Side-chain edits in an antibody Fv modelled against a DNA mismatch repair protein

The target is a DNA mismatch repair protein from Microbacteriaceae, possibly a single domain of it: MSRAGLALVRVHDDLWRVTRTDGEVLGYVERFEVVGGLRYRAKRYIARQGRFVAMGDFWGFESAVDCF

The starting Fv, numbered sequentially along each chain, is: VH: EVQLVESGGGLVQPGGSLRLSCAASGFTLGNYFIHWVRQAPGKGLEWVASIKSYYDITYYADSVKGRFTISADTSKNTAYLQMNSLRAEDTAVYYCARPSSDEPDNVFDYWGQGTLVTVSS VL: DIQMTQSPSSLSASVGDRVTITCRASQSISNYLAWYQQKPGKAPKLLIYSASTLQSGVPSRFSGSRSGTDFTLTISSLQPEDFATYYCQQFDSLPFTFGQGTKVEIK

The two are predicted to dock like this:
Amino acid sequence: MSRAGLALVRVHDDLWRVTRTDGEVLGYVERFEVVGGLRYRAKRYIARQGRFVAMGDFWGFESAVDCF
Amino acid sequence: EVQLVESGGGLVQPGGSLRLSCAASGFTLGNYFIHWVRQAPGKGLEWVASIKSYYDITYYADSVKGRFTISADTSKNTAYLQMNSLRAEDTAVYYCARPSSDEPDNVFDYWGQGTLVTVSS
Amino acid sequence: DIQMTQSPSSLSASVGDRVTITCRASQSISNYLAWYQQKPGKAPKLLIYSASTLQSGVPSRFSGSRSGTDFTLTISSLQPEDFATYYCQQFDSLPFTFGQGTKVEIK
């Protein structure tokens, strides 16, 4: 699934990789269960450091993707 | 209790192969970076490779790239380091290590006891 | 690759002394630096991460500080159990790199 300037790769049932159309990995969206339903966590990926930075937790998948 | 146990070290000839295992308990291995760090006898520490298997992410030091392969088997909660084309300079104690949490990912808080690899004619 | 230059390579000190070990990065690494203690025959133990944050369970006599690319590990009052080799490690950029180590010997 592609959005303006972004591509989404489903790595697992509960994990998506967010890339630019040129292939640069921007981060990940992870789905998880809480009391009240499913939430989505957006994490920016800093490739030079090999680390993740949490951007927020959201009820909507598209809201999590919008962090990128 | 978080625990890491390395195994598979031994004596091997140059050009040979060896597979190290890092068996994890007390946590789900695929959710964390697992690192291999080695220490040649009487020398300092050298980072070798890292994996975060749930994310399909791997990294290698230039000195081992193309010769070593890091992998994980989540059903066994175990990471592996396949070492091919071994050289004398690969002689070291090999540790596997894990960070305290997801963040910071790349400090080494939990360590195994280490397993010795000796590459000698 | 980021080189971590550690000094001194060794030192001798008495119980109760203030001990200072320095580590210099070859380029900016922000605060992405950790300190480890290693005793003979044992795996390293994390002491400090993010330049100055003390790891849980580590005695408060250990502290870390940063000035630009210069980082300092300080032991305010050396104890007999502090005989060990100390390593710094940067985690700002791959490949992760360590200093060469500082061996602390009790006089």
């Amino acid at each position: 699934m592609s959005r303006a300037g972004l591509a989404l790769v489903r790595v697992h049932d509960d994990l998506w990789r967010v890339t630019r159309t040129d292939g640069e990995v921007l981060g990940y969206v992870e789905r998880f269960e809480v009391v009240g339903g499913l939430r989505y966590r957006a994490k920016r990926y800093i490739a030079r450091q090999g680390r993740f930075v949490a951007m927020g937790d959201f009820w909507g998948f598209e809201s999590a993707v919008d962090c990128f | 209790e978080v625990q890491l146990v390395e195994s598979g070290g031994g004596l091997v000839q140059p050009g040979g192969s060896l597979r190290l295992s890092c068996a994890a308990s007390g946590f789900t291995l695929g959710n964390y970076f697992i690192h291999w760090v080695r220490q040649a006898p009487g020398k300092g520490l050298e980072w070798v490779a890292s994996i975060k298997s749930y994310y399909d992410i791997t990294y290698y030091a230039d000195s081992v790239k193309g010769r070593f392969t890091i992998s994980a088997d989540t059903s066994k909660n175990t990471a592996y380091l396949q070492m091919n084309s071994l050289r004398a300079e690969d002689t070291a104690v090999y540790y596997c290590a894990r960070p305290s949490s997801d963040e910071p990912d790349n400090v080494f808080d939990y360590w195994g006891q280490g397993t010795l690899v000796t590459v000698s004619s | 690759d980021i080189q971590m230059t550690q000094s001194p390579s060794s030192l001798s000190a008495s119980v109760g002394d203030r001990v200072t070990i320095t580590c210099r990065a070859s380029q900016s690494i922000s605060n992405y630096l950790a300190w480890y203690q290693q005793k003979p025959g044992k795996a390293p133990k994390l002491l400090i991460y993010s330049a100055s944050t003390l790891q849980s369970g580590v005695p408060s006599r250990f502290s870390g500080s940063r000035s630009g690319t210069d980082f300092t590990l300080t032991i305010s009052s050396l104890q007999p159990e502090d005989f060990a080799t100390y390593y710094c490690q940067q985690f700002d950029s791959l490949p992760f790199t360590f200093g060469q180590g500082t061996k602390v010997e009790i006089k």

All structures and changes in binding described here are computed predictions rather than measurements.

1. Light D92W, in CDR-L3, ranks higher than the starting design. The aspartate forms a salt bridge with target Arg48 and a hydrogen bond with Gln49, whereas the tryptophan lies against Gln49, a contact that light Tyr32 gives up. Heavy Asp56 gains a salt bridge to target Arg17, and heavy Tyr59 a hydrogen bond to the Ala47 backbone. These distant gains may matter as much as the ring itself. The variant becomes the template, the best design so far, on which the next edits are made.

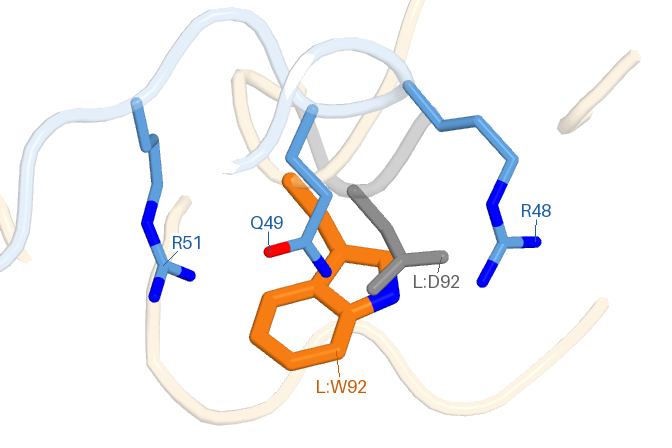
Light D92W beside target Arg48, Gln49 and Arg51, with the old side chain gray, the new one orange and target residues blue. Each close-up shows one of several predicted models, with close polar atoms joined by dashes; the text goes by what most predictions agree on, which may be fewer bonds.

2. With heavy K52D and light Y32F, computed binding goes down sharply. In the template, Lys52 of CDR-H2 rests against target Phe52, and Tyr32 of CDR-L1 both touches and hydrogen-bonds to target Arg51. Aspartate offers an aromatic ring little nonpolar surface, and phenylalanine lacks the hydroxyl. Either could be responsible, but the variant cannot be placed reliably on the target. Neither edit is kept.

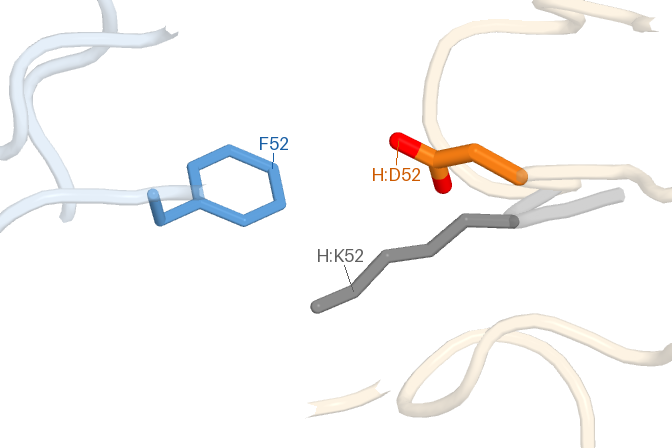
Heavy K52D near target Phe52, with the variant laid onto the template's pose.

3. Heavy Y54N with light W92H ranks far lower than the template. Tyr54, in CDR-H2, covers target His12 and Leu15; asparagine retains only the backbone hydrogen bond to His12. The smaller ring of light His92 merely grazes target Gln49 and Arg51. Heavy Tyr55 and Asp56 also lose their polar links to target Lys43 and Arg17, so contacts thin out on both chains. The template stands.

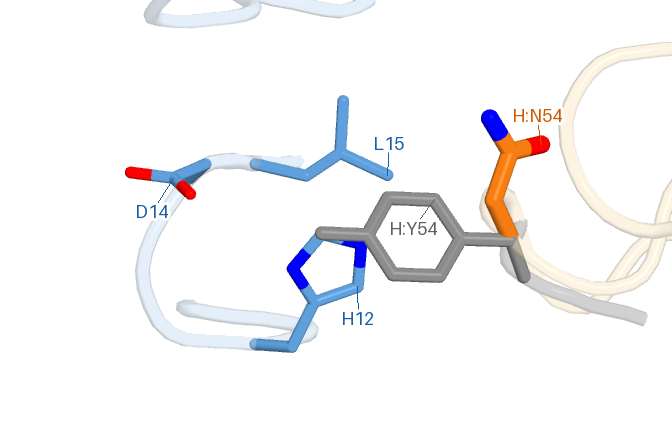
Heavy Y54N among target His12, Asp14 and Leu15.

4. Heavy Y54N alone is predicted to impair binding. The asparagine touches and hydrogen-bonds to target His12 but leaves Leu15, and a new backbone hydrogen bond from heavy Tyr55 to target Tyr28 does not compensate. A small amide is probably a poor partner for leucine. The edit is dropped, and its milder effect here suggests that light W92H adds to the loss in trial 3.

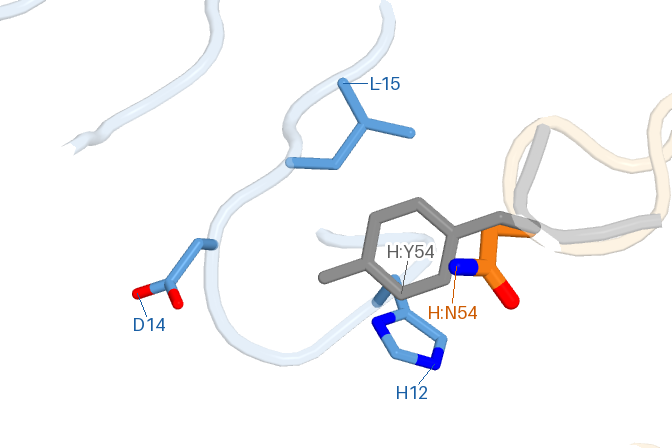
Heavy Y54N, as a single edit, beside target His12, Asp14 and Leu15.

5. Predicted affinity falls steeply with heavy F33E and light L94A. The pose shifts: light residue 94, in CDR-L3, now pairs its backbone with target Val11 instead of Arg48. Phe33 of CDR-H1 sits loosely by target Tyr45, Gly50 and Phe52, while its glutamate replacement only brushes His12. Heavy Tyr54 loses its bond to His12 and contact with Leu15, and heavy Ile57 leaves Tyr28. A charge beside the aromatic patch may be disruptive, but the edits cannot be separated, and both are discarded.

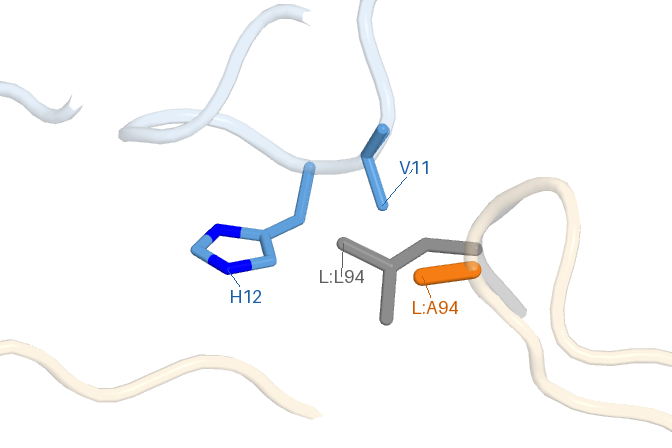
Light L94A with target Val11 and His12, the old binder laid onto the new pose.

6. Heavy I57T and light Y32R together are predicted to diminish binding greatly. Ile57 of CDR-H2 nestles against target Tyr28 and Tyr45, and light Tyr32 engages target Arg51. Threonine brings less hydrophobic bulk to the tyrosines, and a new arginine could repel Arg51. Both explanations remain conjecture, since no dependable pose emerges. The template is unchanged.

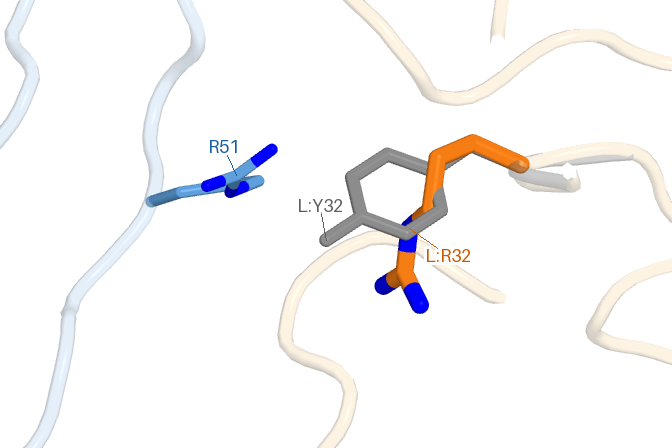
Light Y32R near target Arg51, with the variant laid onto the template's pose.

7. Heavy S100G with heavy D109A is predicted to improve binding. Neither of these CDR-H3 positions makes steady contact with the target before or after, and the salt bridge from heavy Asp56 to target Arg17 is actually lost. The contacts therefore do not explain the gain, although altered loop shape or flexibility might. Both edits enter the template.

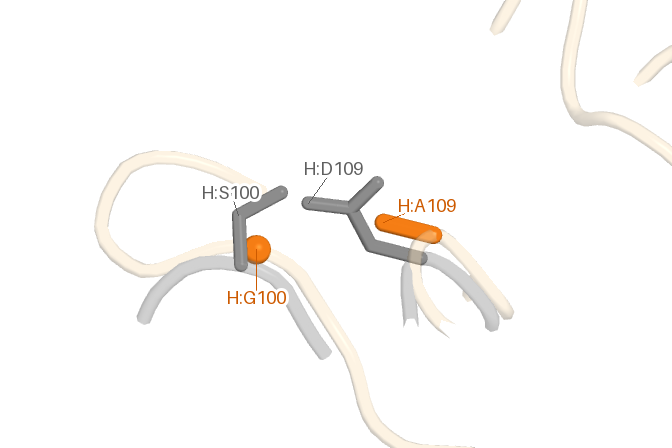
Heavy S100G and heavy D109A, with no target residue close enough to be drawn.

8. Heavy Y54F with light S93D ranks about level with the template. Phenylalanine keeps the backbone hydrogen bond to target His12, though it no longer fits closely against His12 and Leu15. In CDR-L3, Asp93 only skims target Arg48 and Gln49, as the serine does. The hydroxyl at heavy 54 seems dispensable, unless the two edits offset each other. Neither is carried forward.

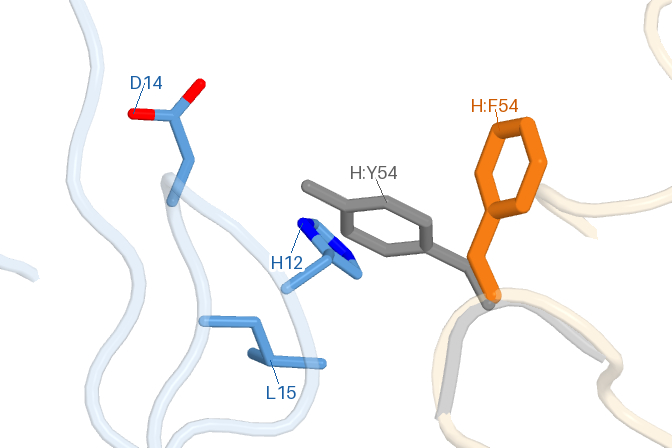
Heavy Y54F beside target His12, Asp14 and Leu15.

9. Computed binding goes up with heavy Y59H and light S93D. In CDR-H2, histidine preserves the tyrosine's hydrogen bond to target Tyr45 but gives up its contacts with Ala47 and Gly50. Light Asp93 now hydrogen-bonds to target Gln49. Heavy Phe33 settles against Tyr45, heavy Ile57 reaches Phe52 and heavy Asp56 regains Arg17, while light Tyr32 loses its hydrogen bond to Arg51. The smaller ring may allow closer seating, though neither edit is tested alone. This pair joins the template.

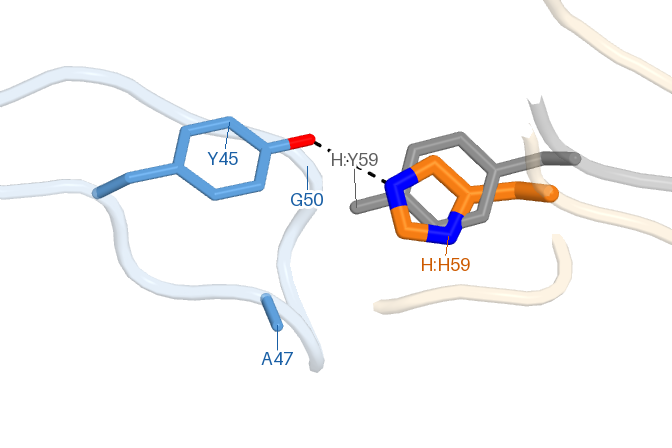
Heavy Y59H among target Tyr45, Ala47 and Gly50.

10. Heavy Y54I with light L94F ranks much lower. Isoleucine holds on to target His12 but not Leu15. Light Phe94 keeps the backbone pairing with target Arg48, yet lies against Gln49 and Gly50, where leucine lies against Arg48 and Gln49. Light Asp93 loses its bond to Gln49, and heavy Tyr55 gains a backbone bond to Tyr28 while losing close contact with Lys43. Hydrophobicity alone appears insufficient in at least one of these positions, and both edits are set aside.

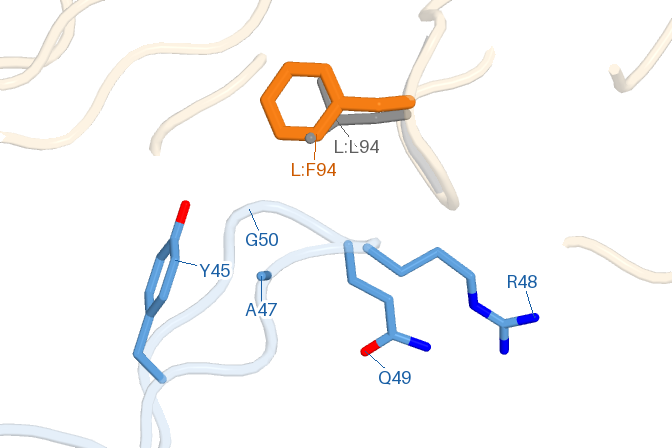
Light L94F with target Tyr45, Ala47, Arg48, Gln49 and Gly50.

11. Predicted affinity falls with heavy Y54A. The backbone hydrogen bond to target His12 survives, but a methyl group cannot cover His12 and Leu15. Together with the asparagine result, this suggests that the side chain matters here. Phenylalanine loses the same close contacts without an evident penalty in trial 8, so the preference may be for aromatic bulk more generally. Tyr54 stays.

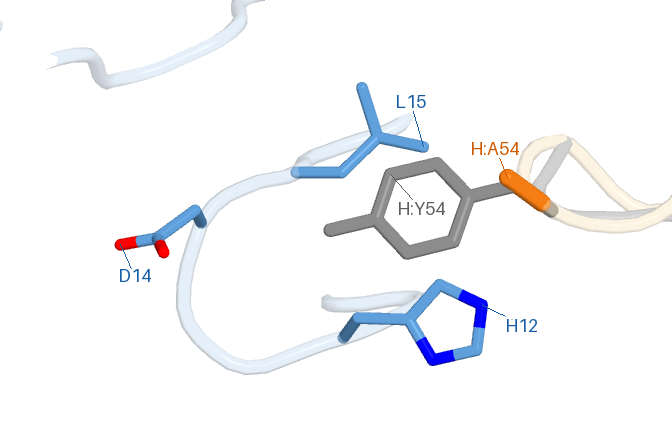
Heavy Y54A beside target His12, Asp14 and Leu15.

12. Heavy K52Y with heavy I57T is predicted to impair binding severely. The new tyrosine touches target Phe52, as lysine does. Threonine stays against target Tyr45 but trades isoleucine's nonpolar contacts with Tyr28 and Phe52 for a hydrogen bond to Tyr28. Heavy Tyr54 picks up target Glu30, while heavy Phe33, heavy Tyr55 and light Trp92 lose their close fit to Tyr45, Lys43 and Arg51, respectively. New polar bonds seem a poor exchange for this snug arrangement, and the pair is rejected.

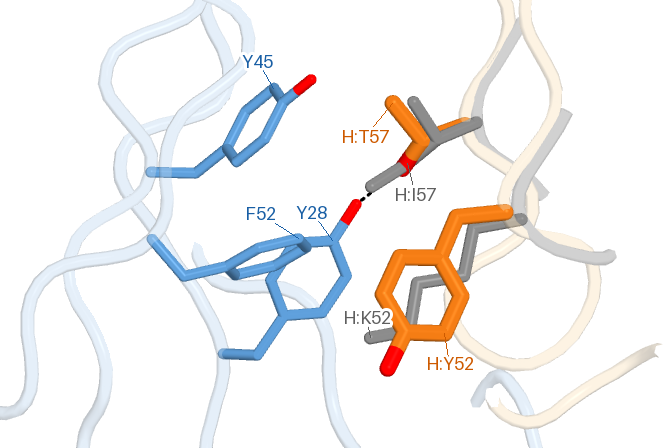
Heavy I57T and heavy K52Y facing target Tyr28, Tyr45 and Phe52.

13. With heavy Y54L and heavy Y55R, computed binding goes down a long way. Besides removing the ring over target His12 and Leu15, the pair replaces Tyr55, which contacts target Leu15, Tyr28, Lys43 and Phe52 and hydrogen-bonds to Lys43 and, through backbone, Arg17. Arginine would put positive charge near Lys43, a plausible liability, but the modelled pose is too uncertain to tell. The template keeps both tyrosines.

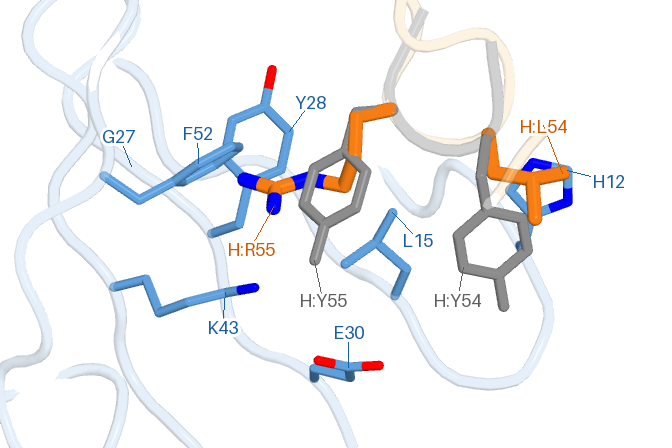
Heavy Y55R and heavy Y54L laid onto the template's pose, near target His12, Leu15, Tyr28, Glu30, Lys43 and Phe52.

14. Heavy I57Y ranks far below the template. Isoleucine fits among target Tyr28, Tyr45 and Phe52, and this single replacement leaves the complex without a trustworthy pose. The space probably suits a compact hydrophobic side chain, with tyrosine too large and threonine, seen only in paired edits, perhaps too small and polar. Ile57 is retained.

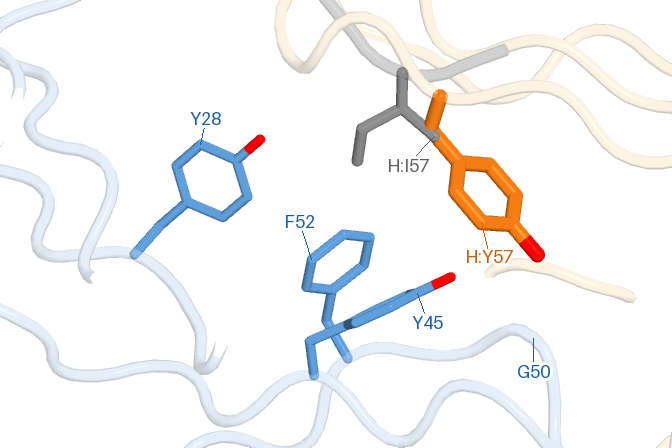
Heavy I57Y among target Tyr28, Tyr45, Gly50 and Phe52.

15. Heavy D56S and light L94A are predicted to diminish binding markedly. In CDR-H2, serine forfeits the salt bridge to target Arg17 and hardly reaches Arg17 or Val11. Light Ala94 keeps the backbone pairing with target Arg48 but loses leucine's contacts with Arg48 and Gln49, and light Asp93 lets go of Gln49. Trial 7 ranks higher despite losing the same salt bridge, which hints that the leucine matters, without isolating it. Neither edit is adopted.

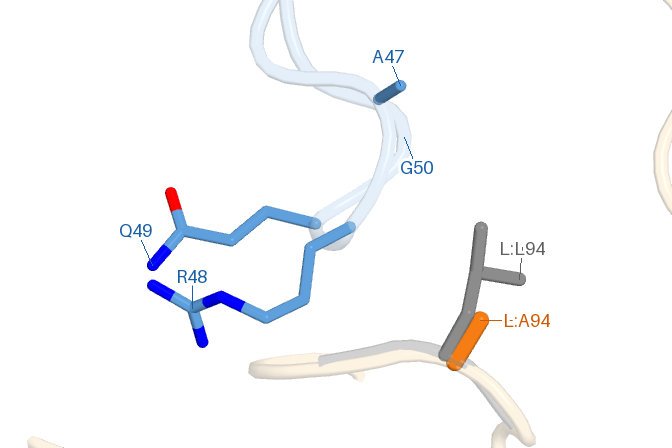
Light L94A beside target Ala47, Arg48, Gln49 and Gly50.

16. Predicted affinity falls heavily with heavy Y55T and light Y32W. Threonine is probably too short to span target Leu15, Tyr28, Lys43 and Phe52 as Tyr55 does, and tryptophan may be too bulky where light Tyr32 meets target Arg51. The variant has no credible placement from which to judge either idea, and the template remains.

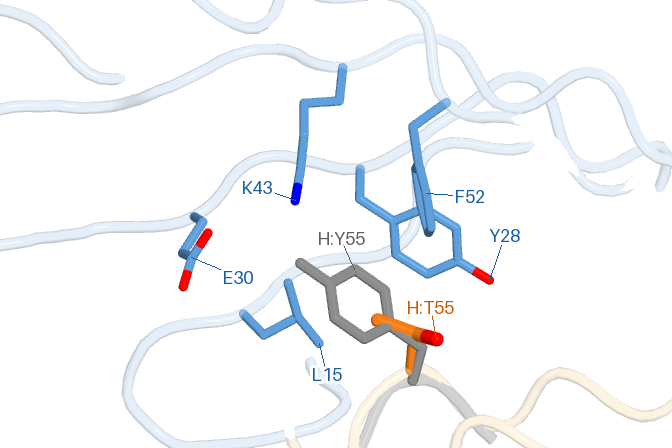
Heavy Y55T laid onto the template's pose, near target Leu15, Tyr28, Glu30, Lys43 and Phe52.

17. Heavy Y55F with light W92S leaves computed binding essentially unchanged. Phenylalanine loses the hydrogen bond to target Lys43 but keeps the tyrosine's other contacts and adds Glu30, suggesting that the ring matters more than the hydroxyl. Light Ser92 retains a backbone hydrogen bond to target Arg51 without tryptophan's side-chain contact, and light Asp93 loses its bond to Gln49. Tryptophan thus seems replaceable in this setting, but the edits are not carried forward.

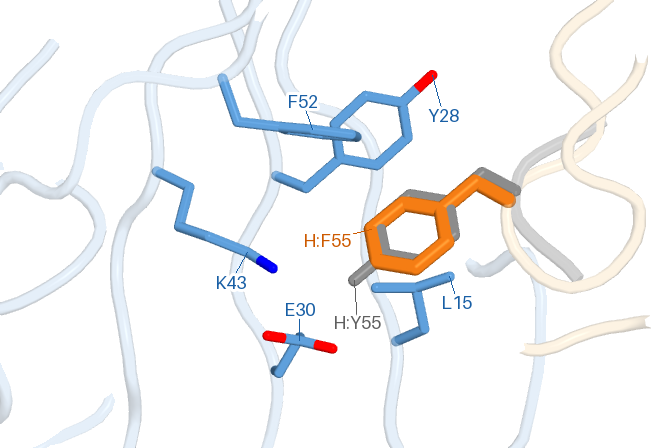
Heavy Y55F among target Leu15, Tyr28, Glu30, Lys43 and Phe52.

The best design overall comes from trial 9 and carries light D92W and S93D with heavy Y59H, S100G and D109A. It ranks far higher than the start, and its predicted interface is confident.

Its sequence is: VH: EVQLVESGGGLVQPGGSLRLSCAASGFTLGNYFIHWVRQAPGKGLEWVASIKSYYDITHYADSVKGRFTISADTSKNTAYLQMNSLRAEDTAVYYCARPGSDEPDNVFAYWGQGTLVTVSS VL: DIQMTQSPSSLSASVGDRVTITCRASQSISNYLAWYQQKPGKAPKLLIYSASTLQSGVPSRFSGSRSGTDFTLTISSLQPEDFATYYCQQFWDLPFTFGQGTKVEIK

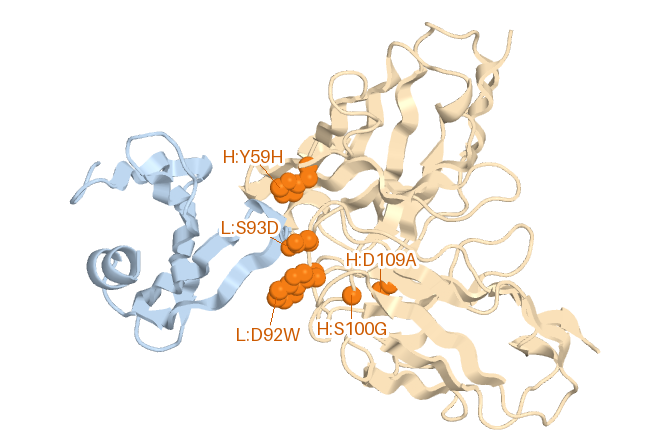
The final complex, with the target pale blue, the binder pale orange and side chains that differ from the start as orange spheres.

The predictions favor a binder whose CDR-H2 covers the exposed face of the target's strands. That means an aromatic ring at heavy 54, by target His12 and Leu15, another at heavy 55, spanning Leu15, Tyr28, Lys43 and Phe52, and a compact isoleucine at heavy 57 among Tyr28, Tyr45 and Phe52. Heavy Phe33 and Lys52 border this aromatic patch, heavy His59 hydrogen-bonds to Tyr45, and heavy Asp56 pairs with Arg17.

Along target Arg48 to Arg51, the predictions favor backbone hydrogen bonds from light 91, 92 and 94 and a bond from heavy Asn106 to the Gly50 backbone. Light Leu94 and Tyr32 supply side-chain contact, and light Asp93 a partner for Gln49. Light 92 does better as tryptophan than as aspartate, although serine is tolerated alongside heavy Y55F.

The clearest things to avoid are small side chains at heavy 54 and a bulky ring at heavy 57. On the weaker evidence of paired edits, the predictions also disfavor nonaromatic residues at heavy 55, threonine at heavy 57, acidic residues at heavy 33 or 52, and the replacements tried for light Tyr32 and Leu94.